Target: antibiotic biosynthesis monooxygenase, from Flavobacterium.

Target sequence: MKHLLIIHEVEDYKAWKKIFDNASTIRKEAGEISFQIFKYENEPNKIVHFSLWNDIENAKQFFNSPKLVQIRADAGVKSPDFIYLDLLESGIL
Starting binder sequence: DEEDEEDLEGLSPKEREQKRRRRRRRRVRRVILKLLKKNPKDLSKLLKEIRKEIKKATNKEDKQLLEFIYNVIEYGYKKGRVSLGSVLALLN

Predicted complex (target, then binder):
């Protein structure tokens, strides 16, 4: 299992969020297990999507497919940055 | 959604899931293409008809995929962009 950090700017958060939520089945089928959505404190359209995936190669194929690249652009996503992460530690204090 | 289960016989769990995903996309694509033929130049009318199909849908995953398509097209329409090609490509 691996984490994926996506940082992208969106044109309209409300519109993007509807499309994102409606894509939950598509993401689950591609291997997404869980997610958290953040925004930058001082850049309200800069969105962070932090997710856990069962197979990171499936995530790469999913997000790099030409049809999904175009769908993302149509949904108002700009300049996405994909950061693939290995978990070293988690904890609660 | 279960009426296709017979055709999945003899497949691994992973293969069955992949086939169900493809069949769902094909079902939804057929609906969208039918509605597009009916409303080729009126995206506002197309969106109304997709909303009707969402209300009729009994399969949760079909409904969610239709809602996804609806909101991509609606946002594109609001922005003066044509998103139908990308939606249809996703459904292939």

Every structure and every effect on binding described here is computed, not measured: a structure prediction model scores the modelled interface, and the calls rest on that score.

## Mutant 1: R24T, F68Y, N71D

This mutant makes three replacements in the starting design, which is the first incumbent: R24T on binder helix 1, and F68Y and N71D on binder helix 3. It is predicted to bind much more weakly, and the incumbent stays. In the incumbent, R24 forms a salt bridge with target E29, F68 lies against target I19, N22, A23, I26 and I71, and N71 touches target K18 and hydrogen-bonds to target N22. The model finds no reliable placement for the mutant, so its new contacts cannot be read. One likely factor is that threonine has no charge to offer E29, but the three replacements cannot be separated.

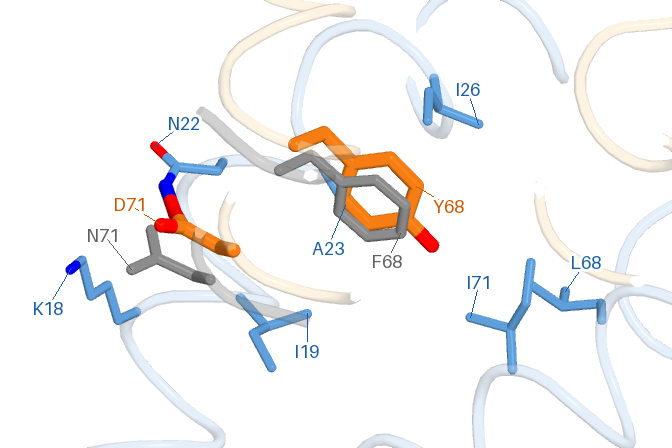
F68Y and N71D on the binder, with the old side chains in gray, the new ones in orange and target residues including K18, I19, N22 and I71 in blue. In every panel, a dashed line is a polar contact in that particular model; a bond that most other predictions lack is treated as absent in the text.

## Mutant 2: R24Y, S83M

R24Y on helix 1 is paired with S83M in a binder loop. The mutant is predicted to bind more weakly than the incumbent, which is kept. Y24 has no lasting contact with the target, so the salt bridge from R24 to target E29 is gone. Nearby, R21 also loses its hydrogen bond to the backbone of E29, and E17 is no longer close to that residue. M83 does gain something: where S83 only grazes target D74, the methionine rests against target Q70 and D74. The loss of a positive charge facing E29 probably outweighs that gain.

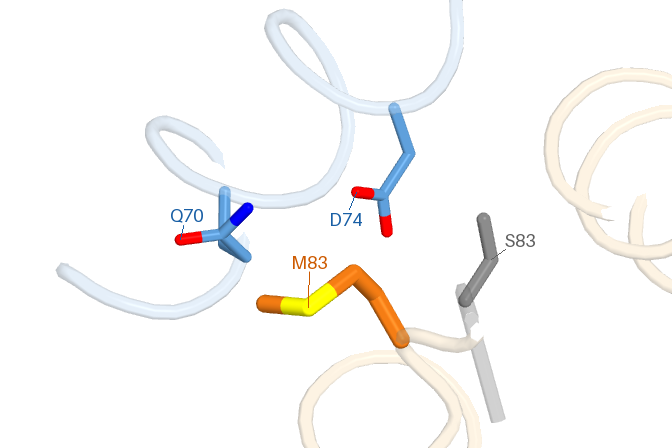
S83M on the binder, beside target residues Q70 and D74.

## Mutant 3: E67S, V72I, G76K

All three replacements are on helix 3: E67S, V72I and G76K. This mutant is predicted to bind more tightly than the incumbent and takes its place, so S67, I72 and K76 are carried forward. S67 still touches target N22, as E67 does, and I72 meets the same target residues as V72, I19 and I71. The clearest change is at position 76, where glycine has no steady contact and lysine forms a salt bridge with target D74. N71 also gains contact with target I19, while L65 loses I26 and L90 loses K67. A new pairing of opposite charges at D74 is a plausible source of the gain, though the other two replacements may contribute.

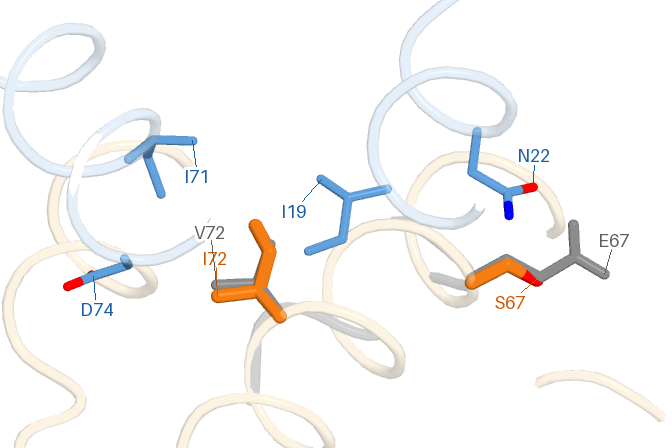
E67S and V72I on the binder, with target residues I19, N22, I71 and D74.

## Mutant 4: L8F, E17I

L8F lies in a binder loop and E17I on helix 1. Together they give a mutant predicted to bind more tightly, and both pass into the new incumbent. Before the change, E17 holds its negative charge close to target E29, which is also negative. I17 rests against E29 instead, with no charge of its own. R21 loses its hydrogen bond to the E29 backbone along the way. Relief from like-charge repulsion may explain the improvement. F8, like L8, has no steady contact with the target, so the contacts do not show what it adds, if anything.

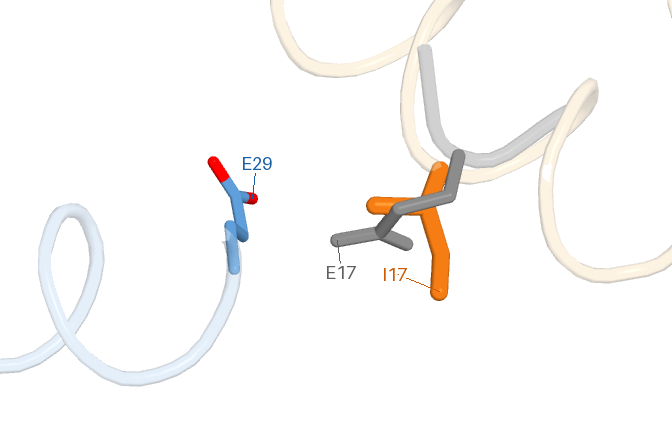
E17I on the binder, beside target residue E29.

## Mutant 5: R24E, F68V

Here R24E on helix 1 is combined with F68V on helix 3. The mutant is predicted to bind much more weakly, so the incumbent is unchanged. E24 makes no steady contact, and V68 keeps only target N22 out of the five residues that F68 covers. Some contacts appear elsewhere: R21 forms a salt bridge with E29, and K14 hydrogen-bonds to target Q61. S86, however, loses its contacts with target Q70 and D74. Valine is much smaller than phenylalanine, which fits the shrunken contact at position 68, but the charge reversal at 24 could matter as much.

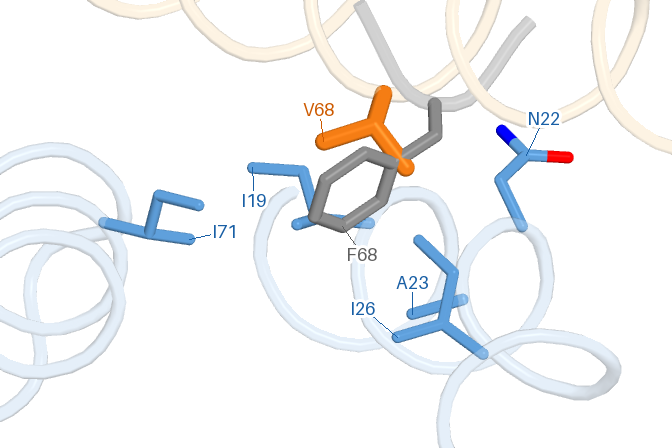
F68V on the binder, with target residues I19, N22, A23, I26 and I71.

## Mutant 6: Q64L, K79R

Q64L and K79R both fall on helix 3. Predicted binding is much weaker than the incumbent's, and neither replacement is kept. In the incumbent, Q64 touches target N22 and hydrogen-bonds to target S24 and T25, including the backbone of T25, while K79 has only slight contact with target E11. The model cannot place this mutant with confidence. Leucine's side chain cannot form hydrogen bonds, which probably hurts at such a polar spot. K79R keeps its positive charge, but its share in the result is not isolated.

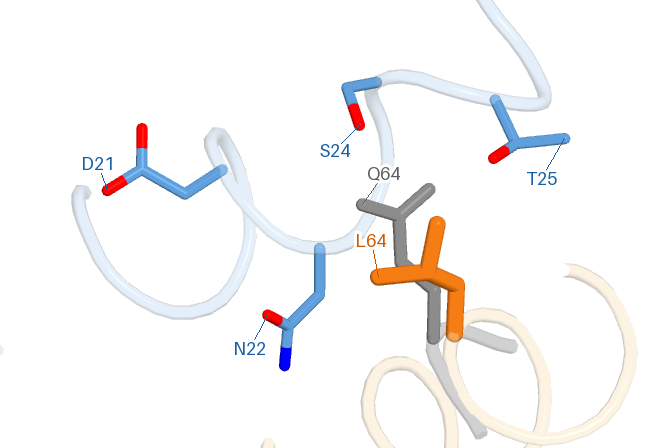
Q64L on the binder, with target residues D21, N22, S24 and T25.

## Mutant 7: E3D, N71A, A89R

The replacements are E3D in a loop, N71A on helix 3 and A89R on helix 4. The mutant is predicted to bind much more weakly than the incumbent, which remains in place. E3 has no steady contact to lose. N71 touches target K18 and I19, and A89 brushes target K67. No trustworthy pose emerges for the mutant, so the fate of these contacts is unknown. Alanine is smaller than asparagine and lacks its polar group, so N71A may remove useful contact. A89R also puts a large, positive side chain near the positive K67, and the two effects cannot be told apart.

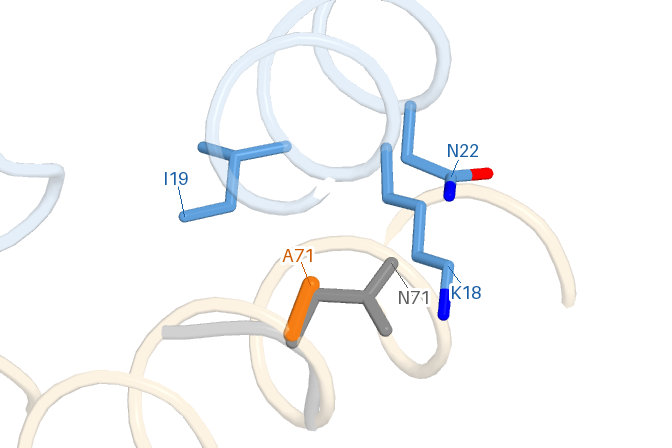
N71A on the binder, laid onto the earlier pose, with target residues K18, I19 and N22.

## Mutant 8: K14L, K76Y

K14L on helix 1 and K76Y on helix 3 each replace a lysine. The result is predicted to bind much more weakly, and the incumbent holds. K14 has no steady contact with the target, whereas K76 touches target D74 and forms a salt bridge with it. The mutant's own placement is unreliable. Tyrosine cannot supply the positive charge that pairs with D74, which makes K76Y the more readily explained of the two replacements, though not the proven cause.

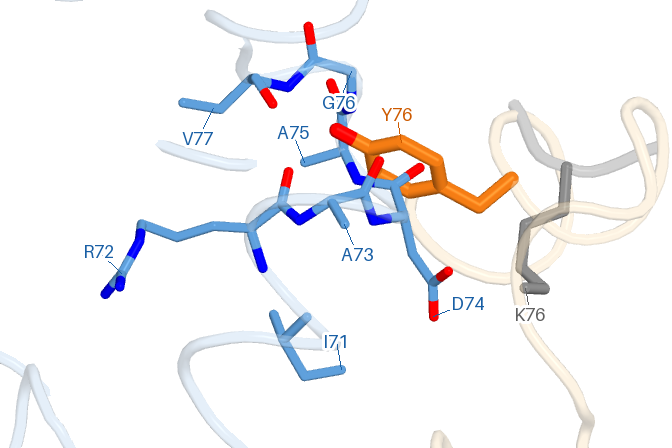
K76Y on the binder, laid onto the earlier pose, with target residues around D74, including I71, A75 and G76.

## Mutant 9: Y75W, K78R

Two helix 3 replacements, Y75W and K78R, make up this mutant. It is predicted to bind much more weakly than the incumbent and is set aside. Y75 hydrogen-bonds to target E11 and lies against target D12, A15 and A75, and K78 forms a salt bridge with D12. The model gives no dependable view of the new side chains. K78R preserves the positive charge, while tryptophan is larger than tyrosine and may be too big for the space at position 75.

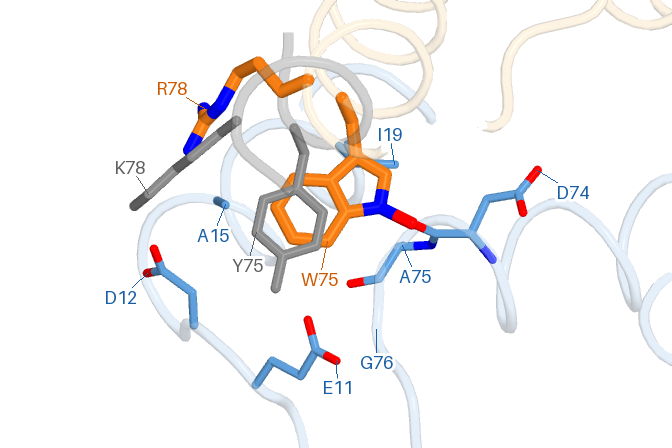
Y75W and K78R on the binder, with target residues including E11, D12, A15 and A75.

## Mutant 10: F68V, R81N

F68V on helix 3 returns, this time with R81N in a binder loop. Again the mutant is predicted to bind much more weakly, and the incumbent stays. F68 spans target I19, N22, A23, I26 and I71, and R81 forms a salt bridge with target E11. No settled pose is available for comparison. Neutral asparagine cannot replace the charge pairing with E11, so this mutant may suffer there as well as from the smaller side chain at 68.

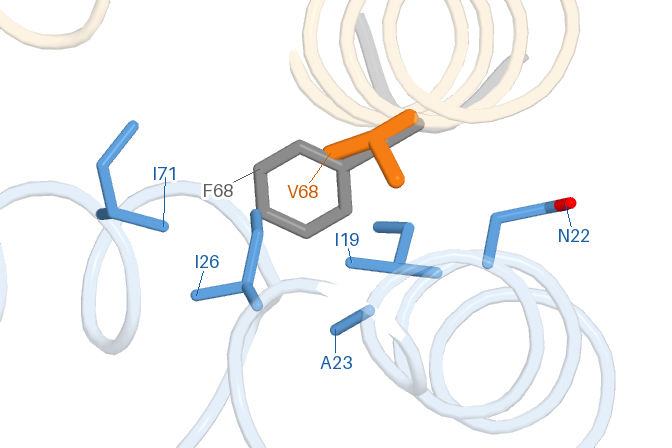
F68V on the binder, laid onto the earlier pose, with target residues I19, N22, A23, I26 and I71.

## Mutant 11: F68I, Y75N

F68I and Y75N replace two aromatic side chains on helix 3. The mutant is predicted to bind much more weakly than the incumbent, which is retained. F68 is the binder's broad contact with target I19, N22, A23, I26 and I71, while Y75 reaches target E11, D12, A15 and A75. The mutant's interface is not confidently modelled. Both new side chains are smaller and neither is aromatic, so lost contact area is a reasonable guess, with no way to divide it between the two positions.

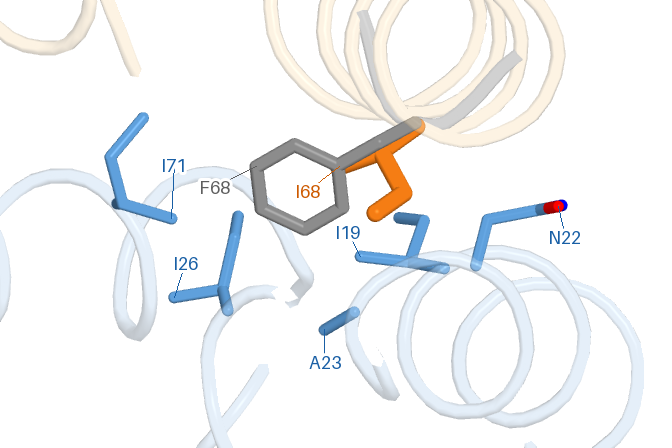
F68I on the binder, laid onto the earlier pose, with target residues I19, N22, A23, I26 and I71.

## Mutant 12: E6S, N71A, Y75F

E6S sits in a loop, and N71A and Y75F on helix 3. Predicted binding drops far below the incumbent's, and none of the three is carried forward. E6 has no steady target contact. N71 touches target K18 and I19, and Y75 combines a hydrogen bond to target E11 with contacts to D12, A15 and A75. The mutant has no firm pose. Phenylalanine keeps the aromatic ring but loses the hydroxyl, and alanine shortens position 71; the contacts do not show which replacement does the damage.

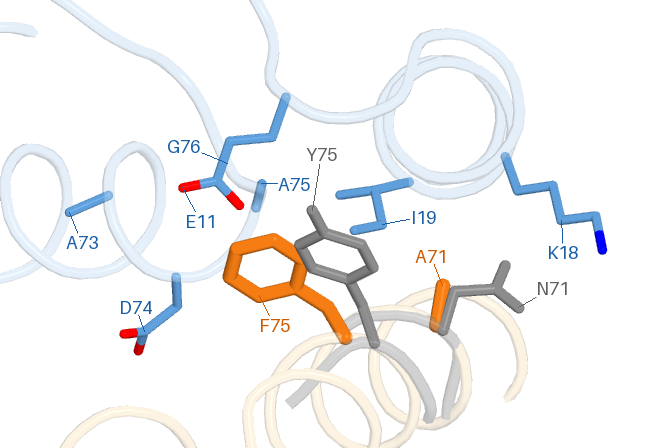
N71A and Y75F on the binder, laid onto the earlier pose, with target residues including E11, K18, I19 and A75.

## Mutant 13: Q64W, S86L, V87F

Q64W on helix 3 joins S86L and V87F on helix 4. This mutant is predicted to bind much more weakly, leaving the incumbent as it is. Q64 hydrogen-bonds to target S24 and T25 and touches N22. S86 touches target Q70 and hydrogen-bonds to D74, and V87 has slight contact with target I71. How the new side chains would sit is not predicted with confidence. All three are larger and more hydrophobic than those they replace, which may suit these tight or polar contacts poorly.

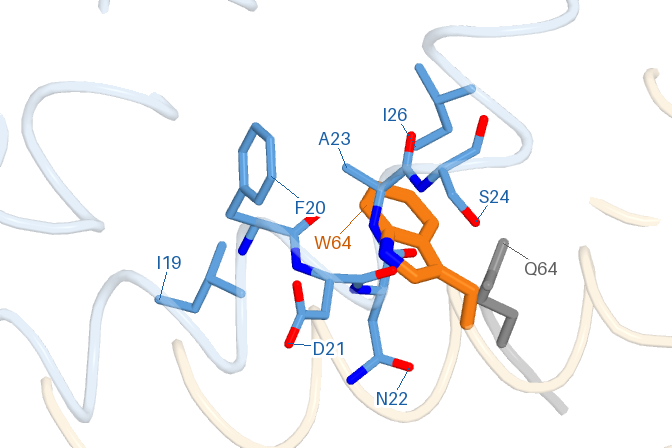
Q64W on the binder, laid onto the earlier pose, with target residues including D21, N22, S24 and I26.

## Mutant 14: S67P, Y75Q

S67P and Y75Q are both on helix 3. The mutant is predicted to bind much more weakly than the incumbent, which keeps its place. S67 touches target N22, and Y75 contacts target E11, D12, A15 and A75. The model reaches no clear pose. Proline commonly disrupts helices, so S67P may disturb the binder segment that carries most of the interface. Y75Q also removes an aromatic ring, and its separate effect is unknown.

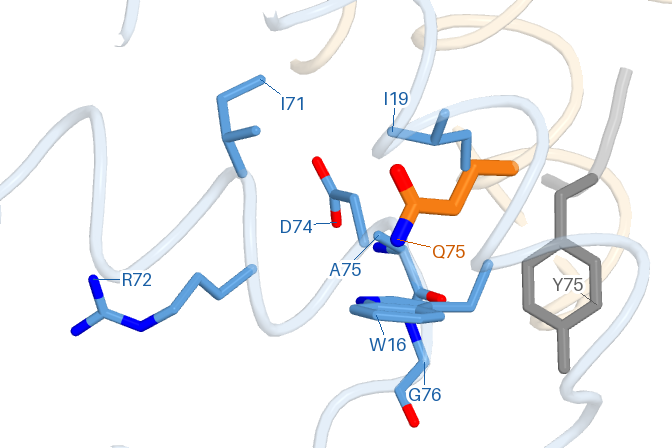
Y75Q on the binder, laid onto the earlier pose, with target residues including I19, I71, D74 and A75.

## Mutant 15: S86D, V87L

Helix 4 receives both replacements, S86D and V87L. The mutant is predicted to bind much more weakly, and the incumbent survives. S86 loses its contact with target Q70 and its hydrogen bond to target D74, and neither D86 nor L87 makes steady contact. The change reaches helix 3 too: N71 loses target I19, I72 loses I71, and K78 loses its salt bridge with D12. Aspartate places a negative charge near the negative D74, and repulsion there could contribute.

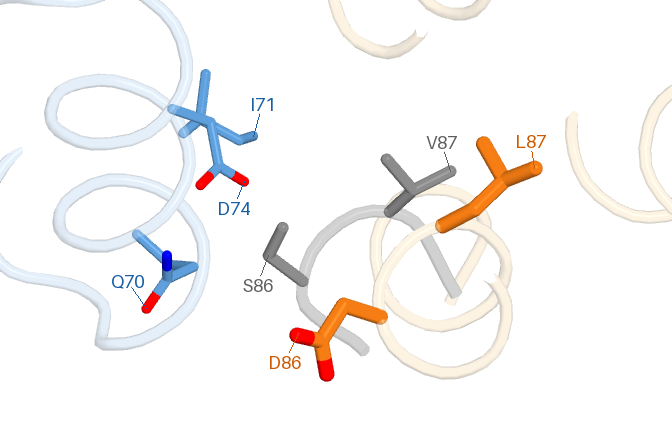
S86D and V87L on the binder, with target residues Q70, I71 and D74.

## Mutant 16: E61R, N71Y, R81K

E61R and N71Y change helix 3, and R81K changes a loop. Compared with the incumbent, the mutant is predicted to bind much more weakly and goes no further. E61 rests against target T25, N71 touches target K18 and I19, and R81 forms a salt bridge with target E11. The new pose is too uncertain to interpret. R81K retains the positive charge, whereas tyrosine is much bulkier than asparagine and may crowd position 71. E61R, which reverses a charge, remains another possible cause.

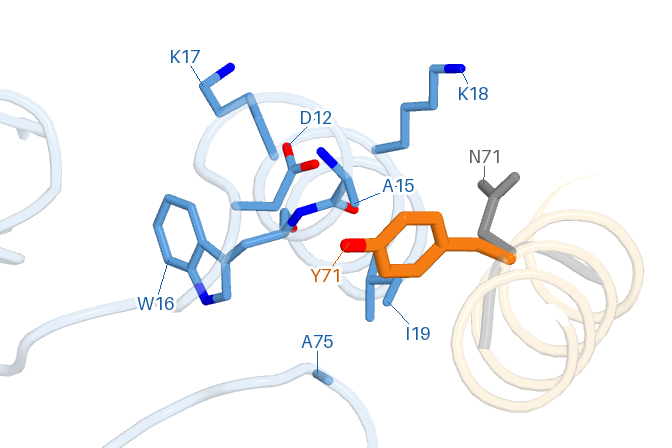
N71Y on the binder, laid onto the earlier pose, with target residues including D12, A15, K18 and I19.

## Mutant 17: R24K, Y75D

R24K on helix 1 accompanies Y75D on helix 3. The mutant is predicted to bind much more weakly, so the incumbent is kept. R24 pairs with target E29, and lysine would still carry the positive charge needed there. Y75 contacts target E11, D12, A15 and A75. Although the mutant's pose is unreliable, aspartate would bring a negative charge towards the negative E11 and D12, a likely handicap. Whether R24K is harmless by itself remains open.

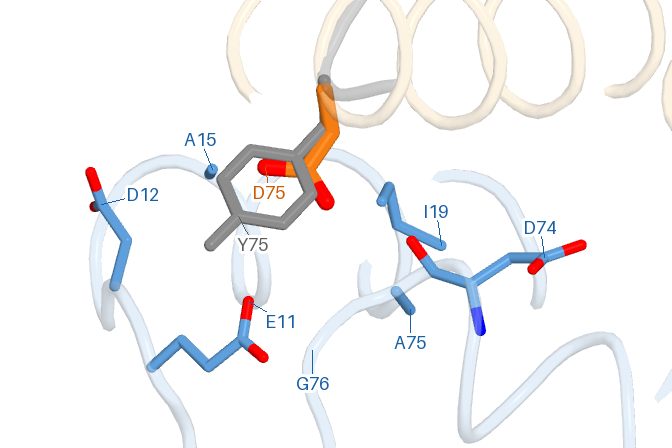
Y75D on the binder, laid onto the earlier pose, with target residues including E11, D12, A15 and A75.

## Mutant 18: I69F, Y75F

I69F and Y75F are both on helix 3. This mutant is predicted to bind more tightly than the incumbent and replaces it, with both replacements retained. F75 gives up the hydrogen bond from Y75 to target E11 but touches E11, D12, A15, A75 and G76. Neither I69 nor F69 has steady contact with the target. Other contacts are lost: I72 from I71, K78 from D12, and S86 from Q70. The wider contact of an aromatic, less polar side chain at 75 may compensate, but the role of F69 is unexplained.

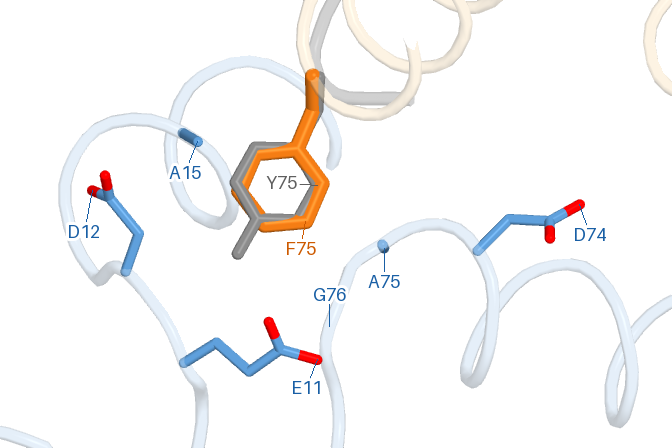
Y75F on the binder, with target residues E11, D12, A15, D74, A75 and G76.

## The final design

The best design is mutant 18, which carries L8F, E17I, E67S, I69F, V72I, Y75F and G76K. It is predicted to bind much more tightly than the starting design, with a confidently modelled interface.

Final binder sequence: DEEDEEDFEGLSPKERIQKRRRRRRRRVRRVILKLLKKNPKDLSKLLKEIRKEIKKATNKEDKQLLSFFYNIIEFKYKKGRVSLGSVLALLN

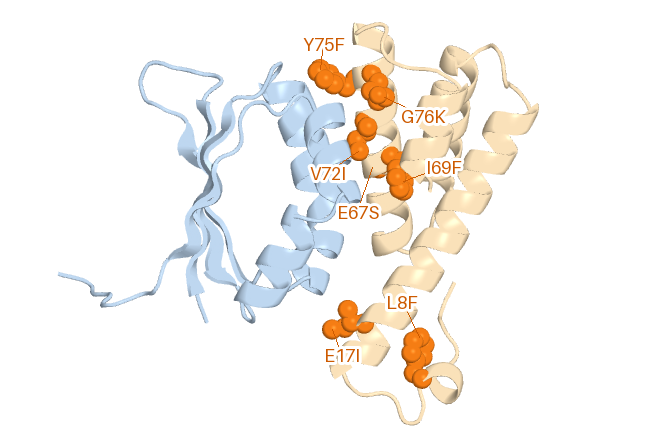
The whole final complex, with the target in pale blue, the binder in pale orange and the side chains that differ from the start as orange spheres.

## What this target wants from a binder

The predictions favor a binder whose helix 3 supplies most of the contact. Position 68 appears to need phenylalanine: tyrosine, valine and isoleucine all accompany large predicted losses, though never alone. Position 75 favors an aromatic side chain of moderate size. Phenylalanine appears in both a weaker and a tighter mutant, so its partners matter, while tryptophan, asparagine, glutamine and aspartate appear only in weaker ones.

Between these, asparagine at 71 is best left alone, since alanine, aspartate and tyrosine all come with losses. Glutamine at 64 suits the polar stretch around target S24 and T25 better than leucine or tryptophan seems to.

Charge should complement the target. Arginine at 24 faces E29, lysine at 76 faces D74, and arginine at 81 faces E11. Even the charge-preserving R24K and R81K occur only in weaker mutants, but always with other replacements, so they are untested rather than excluded. Near E29, an uncharged residue at 17 looks preferable to glutamate. On helix 4, a small serine at 86 is favored over leucine or aspartate. Proline within helix 3 is a risk to avoid.

Most of these lessons come from combined replacements, so they are best taken as predicted preferences to test one at a time.